The surface in question lies on the ribosomal silencing factor RsfS from Gammaproteobacteria, where helices, strands and loops present a mixture of aromatic, aliphatic and charged side chains. The binder is an antibody Fv.

Target sequence: MDASKQTDTIIEILEENKASDITKIDVQHLTSTVDFMVIANGTSTRHIKALSEIVLRESKKIKITSIGIEGEDGSDWILIDFQDFLVHLMIPRIREFYNIEKLWQFNSMENKKISE

Starting Fv: VH: QVQLVESGGGVVRPGRSLRLSCAASGFTISSYQMNWVRQAPGKGLEWVAYILPKPSYKYYRDSVKGRFTISRDDSKNTLYLQMNSLRTEDTAVYYCARIGTVYLYFGLAHIGMDVWGLGTTVTVSS VL: DIVMTQSPLSLSVTPGEPASISCRSSQSLLGPNGLTYLDWYLQKPGHSPQLLIYLVSNRLSGVPDRFSGSGSGTEYTLKISRVEAEDVGVYYCMQRTPGASTFGQGTKLEIK

This is the structural model for those sequences.
Amino acid sequence: MDASKQTDTIIEILEENKASDITKIDVQHLTSTVDFMVIANGTSTRHIKALSEIVLRESKKIKITSIGIEGEDGSDWILIDFQDFLVHLMIPRIREFYNIEKLWQFNSMENKKISE
Amino acid sequence: QVQLVESGGGVVRPGRSLRLSCAASGFTISSYQMNWVRQAPGKGLEWVAYILPKPSYKYYRDSVKGRFTISRDDSKNTLYLQMNSLRTEDTAVYYCARIGTVYLYFGLAHIGMDVWGLGTTVTVSS
Amino acid sequence: DIVMTQSPLSLSVTPGEPASISCRSSQSLLGPNGLTYLDWYLQKPGHSPQLLIYLVSNRLSGVPDRFSGSGSGTEYTLKISRVEAEDVGVYYCMQRTPGASTFGQGTKLEIK
Repeated sequence: MDASKQTDTIIEILEENKASDITKIDVQHLTSTVDFMVIANGTSTRHIKALSEIVLRESKKIKITSIGIEGEDGSDWILIDFQDFLVHLMIPRIREFYNIEKLWQFNSMENKKISE
Repeated sequence: QVQLVESGGGVVRPGRSLRLSCAASGFTISSYQMNWVRQAPGKGLEWVAYILPKPSYKYYRDSVKGRFTISRDDSKNTLYLQMNSLRTEDTAVYYCARIGTVYLYFGLAHIGMDVWGLGTTVTVSS
Repeated sequence: DIVMTQSPLSLSVTPGEPASISCRSSQSLLGPNGLTYLDWYLQKPGHSPQLLIYLVSNRLSGVPDRFSGSGSGTEYTLKISRVEAEDVGVYYCMQRTPGASTFGQGTKLEIK
């Protein structure tokens, strides 16, 4: 399964578990480090923790392997590293504070807003 | 040329109000976190408030909460600080400042206050 | 609020000699992305503050390479390898994690 299809599968898991404002960014042509970024909101630190646990559990079942996770235990921002793509789980005000997806050189047609 | 220009400072008695303005040129204020920072005579820098781009979450230092309101008018490219119930300890030079950005592999990162105005002086005295 | 503590508060340096300024935070400034949200500013006499170093160790464009920043966790250092007359002013560290931003007290650097 290629990195784009892997990210779409992770997005489905996030949607099913009530993550909101999910954005996928294709960064293949801008960096060689990762191919895609996924950014999603949870409602609380507890919710983003639960989302991270669910994503890790369900991705393992379908052989999508993470190589690292940062920001557990009360964090308002969790980062999961799947090597070819990154998943950022954030509380809305923290997402706006850090504003990591506002890469003004990215084409907005490639950024999918999955939920509101 | 990127520039910030503050105005609206003055001398007022305690309990009165002032509204500070910060006009931006050379960039679009709505795309950036904007800050007010003050400096009392002979003292160090003190952060006052910031406003985020979108949604425009606002944060204040505790000593000004409920008295000061940060806002911006994107159509005028201008940041504001409404200061109510002024106290003598609010006497300071007030700066507006922009948080800059840099591109990193995981996305955009904020680099601190890379553009500052020249400041406007507020004096609160009897 | 995160308390930022600078040391020393005043520093008198012979031109050409090194200077070192310490900053300590009351809690970690590390974000989940591996970046640490600590900056350094200089306010020259009669001027607005200016950004020198962002995210611990990155010089802003135009800042001389004699300025360097380092640190991790709660301990940070700004070094000037050879102090020049134009370096006179007050140096501030600042944290910018979510919530209130806070400055250190400032370190006044003077020439002997």

Numbering is sequential along each chain. All structures and binding changes here come from computation rather than laboratory measurement.

The first mutant combines heavy-chain L52->R and L108->V with light-chain R96->Y and T97->L. Of the two, the starting sequence is the better predicted binder, and it remains the parent sequence. Neither docks reliably, so contacts cannot explain the difference.

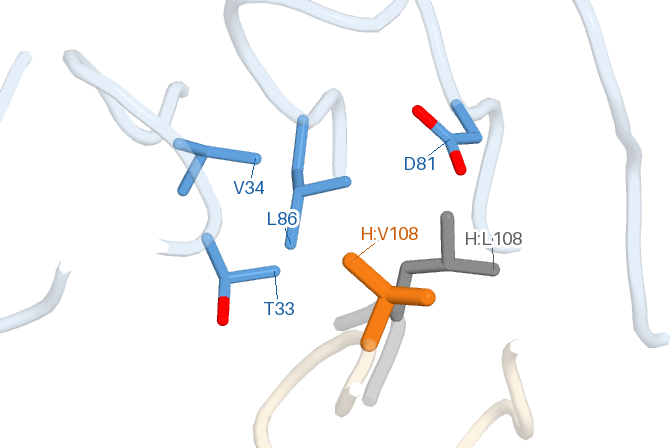
Heavy-chain L108->V near target T33, V34, D81 and L86, with the old binder overlaid on the new pose (old side chain gray, new orange, target blue). Dashes in these pictures mark polar contacts in a single prediction; some don't hold up in repeat predictions, and the text doesn't count them.

With heavy-chain M113->L and light-chain T97->S and G99->N introduced, predicted affinity rises. A credible pose appears, in which light-chain N99 hydrogen-bonds to target D76 and R93. An amide both donates and accepts hydrogen bonds, which suits this oppositely charged pair. Light-chain S97 only grazes target F97, and heavy-chain L113 makes no consistent contact, though either could help indirectly. All three are kept.

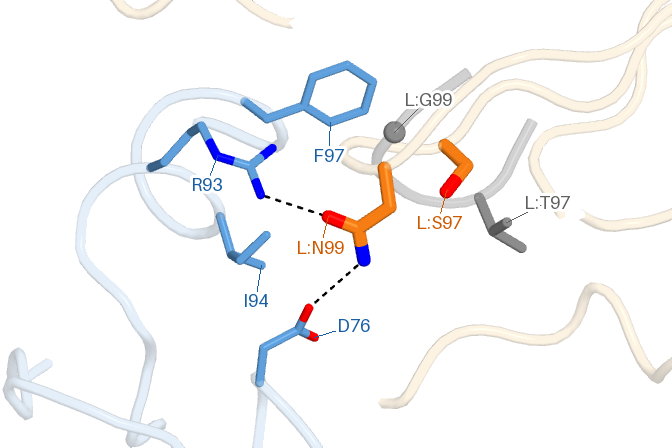
Light-chain G99->N and T97->S beside target D76, R93, I94 and F97.

Predicted affinity following heavy-chain Y57->K, Y105->A and H110->G with light-chain P32->L turns out far lower, and the pose becomes uncertain. In the parent sequence, heavy-chain Y57 rests against target P92, R93 and E96, and light-chain P32 against target W77. Disturbing these probably costs more than changing the other two, which touch only lightly.

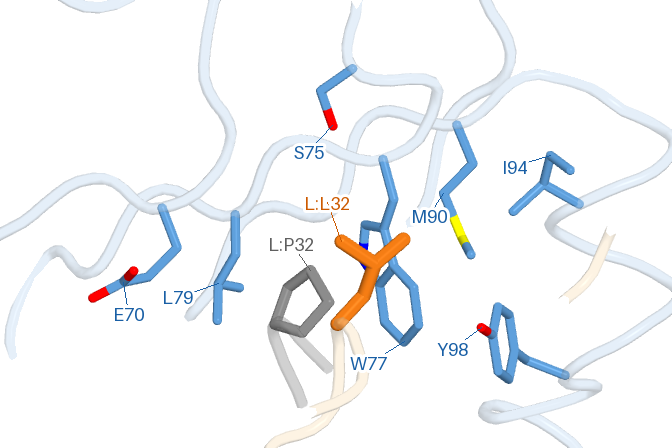
Light-chain P32->L, overlaid on the earlier pose, near target W77, L79 and Y98.

Between the parent sequence and the mutant with heavy-chain Y57->H and Y59->A, the parent is predicted to bind far better. Both tyrosines lie against target R93, and without them no reliable pose is found. Their broad rings plausibly support the long arginine side chain.

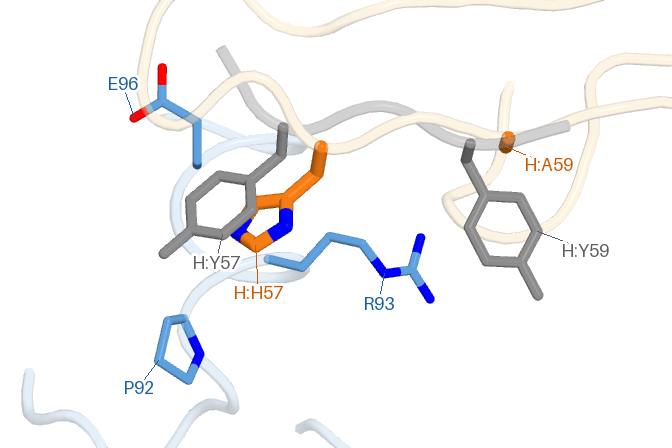
Heavy-chain Y57->H and Y59->A with target P92, R93 and E96.

Once heavy-chain S31->D and L108->E are introduced, modelled affinity climbs. The leucine simply leans on target K102. Glutamate keeps that contact, adds a main-chain hydrogen bond with it, and bonds to target N99, suggesting that this polar spot suits a polar residue. Nearby, heavy-chain F106 gains a main-chain bond with target W104, while heavy-chain D31 has no steady partner. Both replacements carry forward.

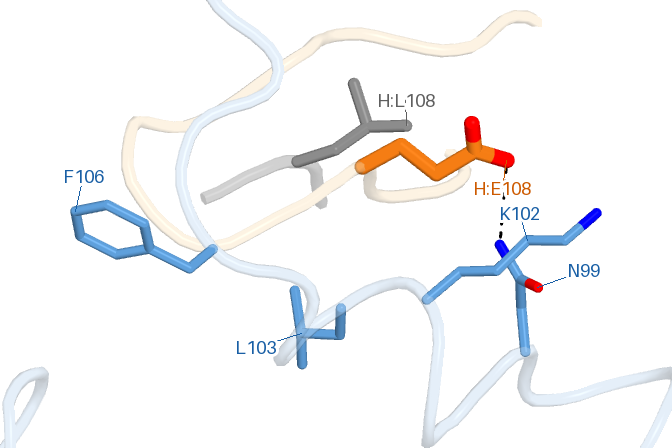
Heavy-chain L108->E among target N99, K102, L103 and F106.

After heavy-chain Y50->R, Y57->R and E108->D, computed affinity proves much lower, with no dependable pose. In the parent sequence, heavy-chain Y50 hydrogen-bonds to target R93 and sits against target F97. Two new arginines may repel target R93, and the shorter aspartate may not reach target N99.

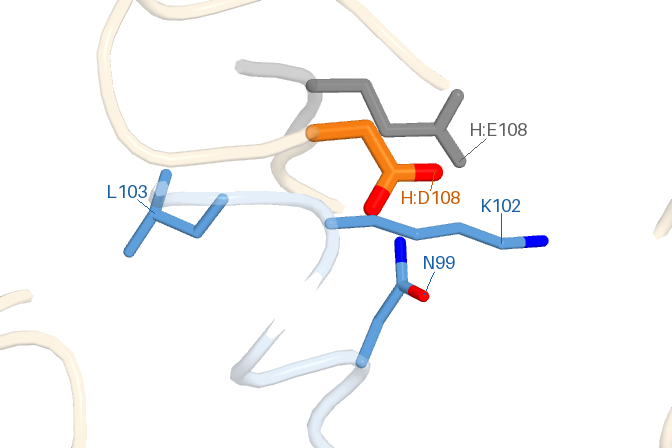
Heavy-chain E108->D, overlaid on the earlier pose, near target N99, K102 and L103.

Compare the mutant carrying heavy-chain Y59->D and Y103->S and light-chain P98->Y with the parent sequence, and the parent is by far the better predicted binder. Light-chain P98 nestles among target I94, F97 and Y98, its backbone bonding to target R93, and tyrosine may be too large there. The heavy-chain replacements remove rings that touch target R93 and K112. The mutant cannot be placed with confidence.

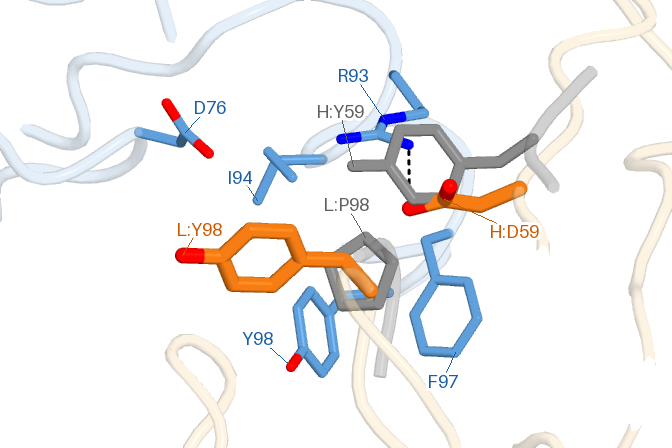
Light-chain P98->Y and heavy-chain Y59->D with target R93, I94, F97 and Y98.

With heavy-chain Y105->F and light-chain G31->E and P32->D in place, predicted affinity falls. Light-chain E31 gains a hydrogen bond to target Y98, but light-chain D32 gives up the proline's contacts with target M90 and Y98 and approaches target E70. Repulsion between these two acids may outweigh the gain. Heavy-chain position 105 remains marginal.

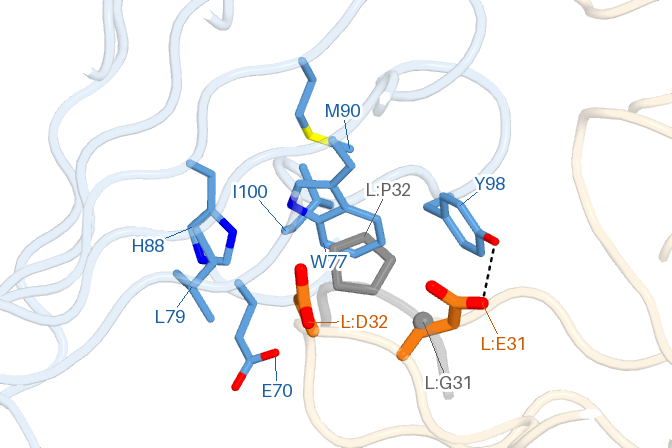
Light-chain P32->D and G31->E near target E70, W77, L79 and Y98.

Modelled affinity following heavy-chain Y103->R and F106->Y comes out about unchanged. The arginine meets target F106 instead of K112. The new tyrosine retains contact with target L30 but loses L103 and W104. The contacts do not show what offsets these losses, and the parent sequence stays.

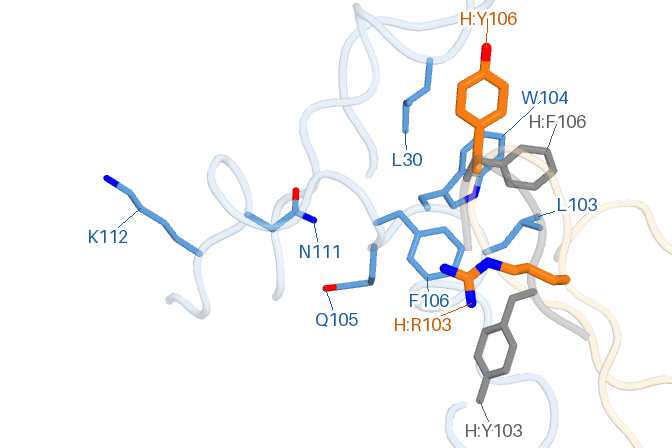
Heavy-chain F106->Y and Y103->R with target L30, L103, W104, F106 and K112.

Of the parent sequence and the mutant with heavy-chain K54->S and light-chain G31->K, the better predicted binder is the mutant. Where lysine only brushes target E96, heavy-chain S54 hydrogen-bonds to it through both backbone and hydroxyl. Light-chain K31 lies against target W77 and Y98, offering those rings a long, positively charged side chain that glycine lacks. Either may drive the gain, and both are kept.

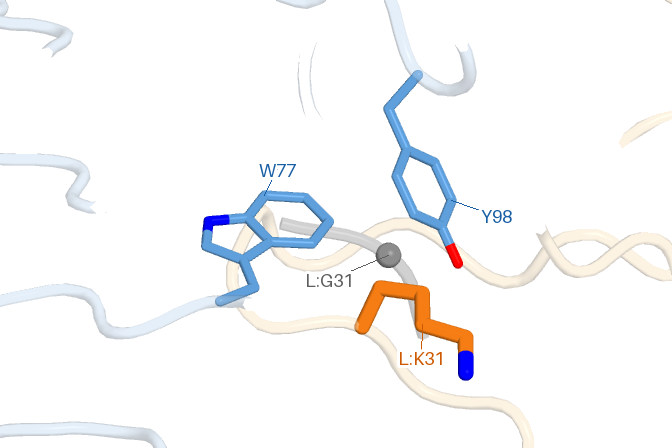
Light-chain G31->K beside target W77 and Y98.

When heavy-chain L52->K and Y103->M and light-chain R96->I are introduced, computed affinity drops. Heavy-chain K52 bonds to the backbone of target E96 and F97, and light-chain I96 settles against the latter. However, heavy-chain S54 loses both bonds to target E96, and heavy-chain M103 does not maintain the contact with target F106. The new contacts apparently fail to repay these losses.

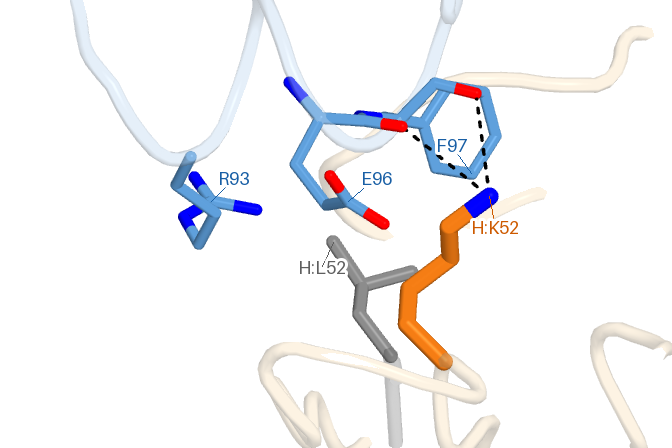
Heavy-chain L52->K with target R93, E96 and F97.

Following heavy-chain Y50->Q and S54->N with light-chain P32->F, expected affinity is far lower. The glutamine loses the hydrogen bond to target R93, and the asparagine holds target E96 by its backbone alone. The phenylalanine extends to target E70 and G71, and its bulk may contribute to the accompanying shift in pose.

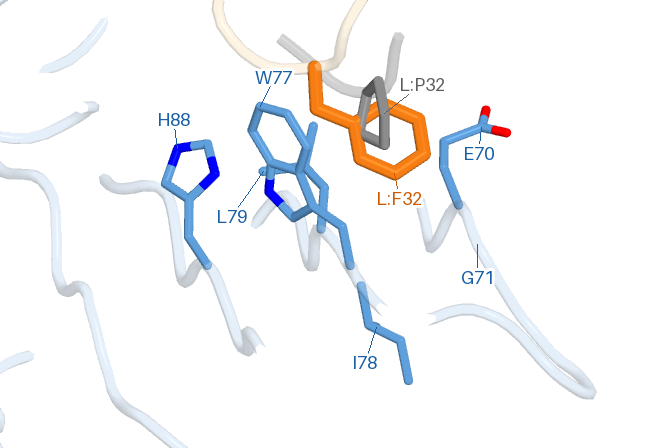
Light-chain P32->F near target E70, G71, W77 and L79.

Set against the mutant with heavy-chain Y50->F, Y57->L and L104->F, the parent sequence is predicted to bind much more strongly. Heavy-chain F50 still meets target F97 but has no hydroxyl for target R93. Heavy-chain L57 keeps only target E96, and heavy-chain F104 finds no steady contact. The binder shifts, plausibly because two of its holds on target R93 disappear together.

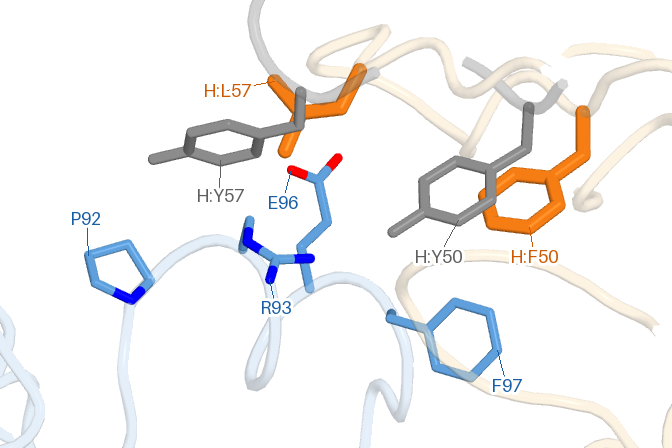
Heavy-chain Y57->L and Y50->F with target P92, R93, E96 and F97.

With heavy-chain Y50->Q and L104->F and light-chain N99->E introduced, predicted affinity declines. Light-chain E99 forms a salt bridge with target R93 but gives up the bond to target D76. Heavy-chain Q50 again lacks the tyrosine's bond to target R93, and the pose moves. One charge pair seems insufficient to replace that network.

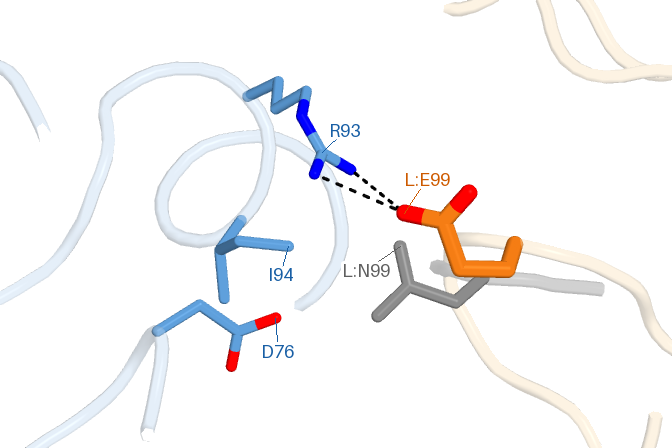
Light-chain N99->E beside target D76, R93 and I94.

Computed affinity after heavy-chain P53->S, V102->G, Y103->R and F106->Y turns out higher. Serine has a backbone NH that proline lacks, and the backbone of heavy-chain S53 now bonds to target E96. Heavy-chain Y106 bonds to the backbones of target L30 and L103, while heavy-chain L104 and Y105 close onto target L103. Heavy-chain G102 and R103 make no steady contact. The arginine and tyrosine were neutral as a pair on an earlier parent, so the gain probably depends on context, perhaps with glycine letting the loop resettle. All four enter the parent sequence.

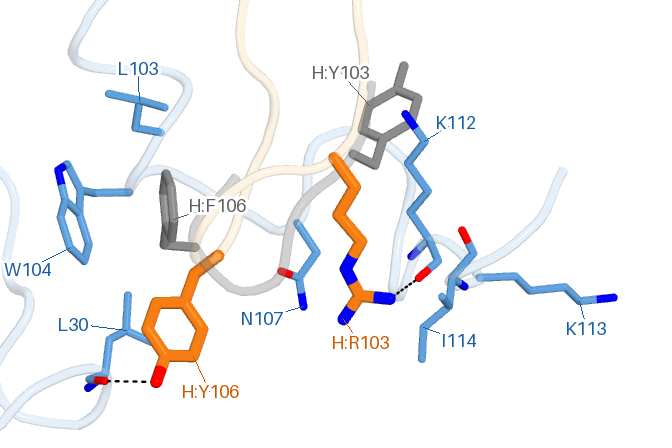
Heavy-chain F106->Y and Y103->R with target L30, L103, W104 and N107.

Between the parent sequence and the mutant with light-chain K31->F and Y37->F, the parent is the far better predicted binder. Both positions still touch target Y98, and the first also W77, so local contacts explain little. Farther away, heavy-chain L104 and Y105 lose their hold on target L103 and W104, suggesting that the lysine or the tyrosine hydroxyl supports the interface indirectly.

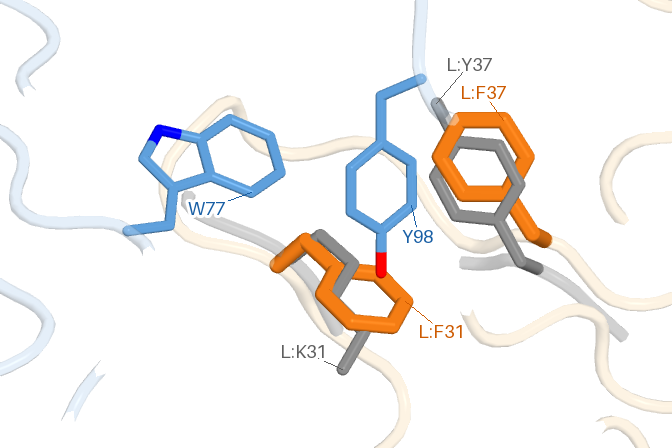
Light-chain K31->F and Y37->F beside target W77 and Y98.

The best design overall carries heavy-chain S31->D, P53->S, K54->S, V102->G, Y103->R, F106->Y, L108->E and M113->L, with light-chain G31->K, T97->S and G99->N. It has a confidently modelled interface and is predicted to bind far better than the start.

Final Fv: VH: QVQLVESGGGVVRPGRSLRLSCAASGFTISDYQMNWVRQAPGKGLEWVAYILSSPSYKYYRDSVKGRFTISRDDSKNTLYLQMNSLRTEDTAVYYCARIGTGRLYYGEAHIGLDVWGLGTTVTVSS VL: DIVMTQSPLSLSVTPGEPASISCRSSQSLLKPNGLTYLDWYLQKPGHSPQLLIYLVSNRLSGVPDRFSGSGSGTEYTLKISRVEAEDVGVYYCMQRSPNASTFGQGTKLEIK

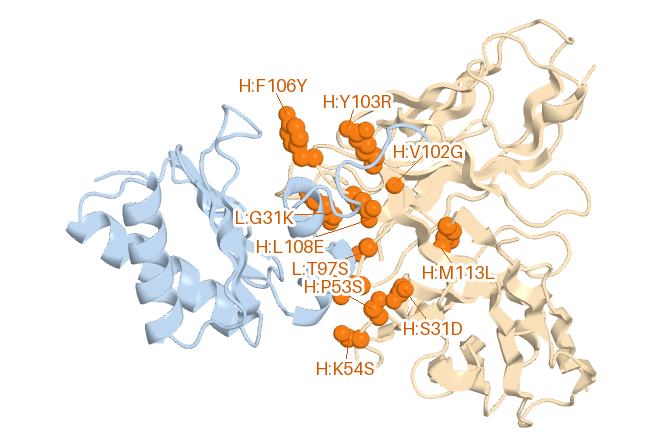
The final complex, target pale blue and binder pale orange, with side chains that differ from the start as orange spheres.

The predictions favor a binder that surrounds target R93 and F97, using tyrosines at heavy-chain 50, 57 and 59, a compact proline at light-chain 98, and an asparagine at light-chain 99 that also reaches target D76. Target E96 is suited by small hydrogen-bond donors at heavy-chain 53 and 54. Around target W77 and Y98, the favored residues are light-chain K31, P32 and Y37. Along target K102 to W104, heavy-chain 104 to 106 supply nonpolar and aromatic packing, while heavy-chain Y106, G107 and E108 pair with the target's backbone.

Because the replacements come in groups, each preference is an inference. With that caution, the predictions argue against removing the rings around target R93, placing like charges beside target R93 or E70, crowding the two light-chain proline sites, or adding a contact at the expense of an existing hydrogen-bond network.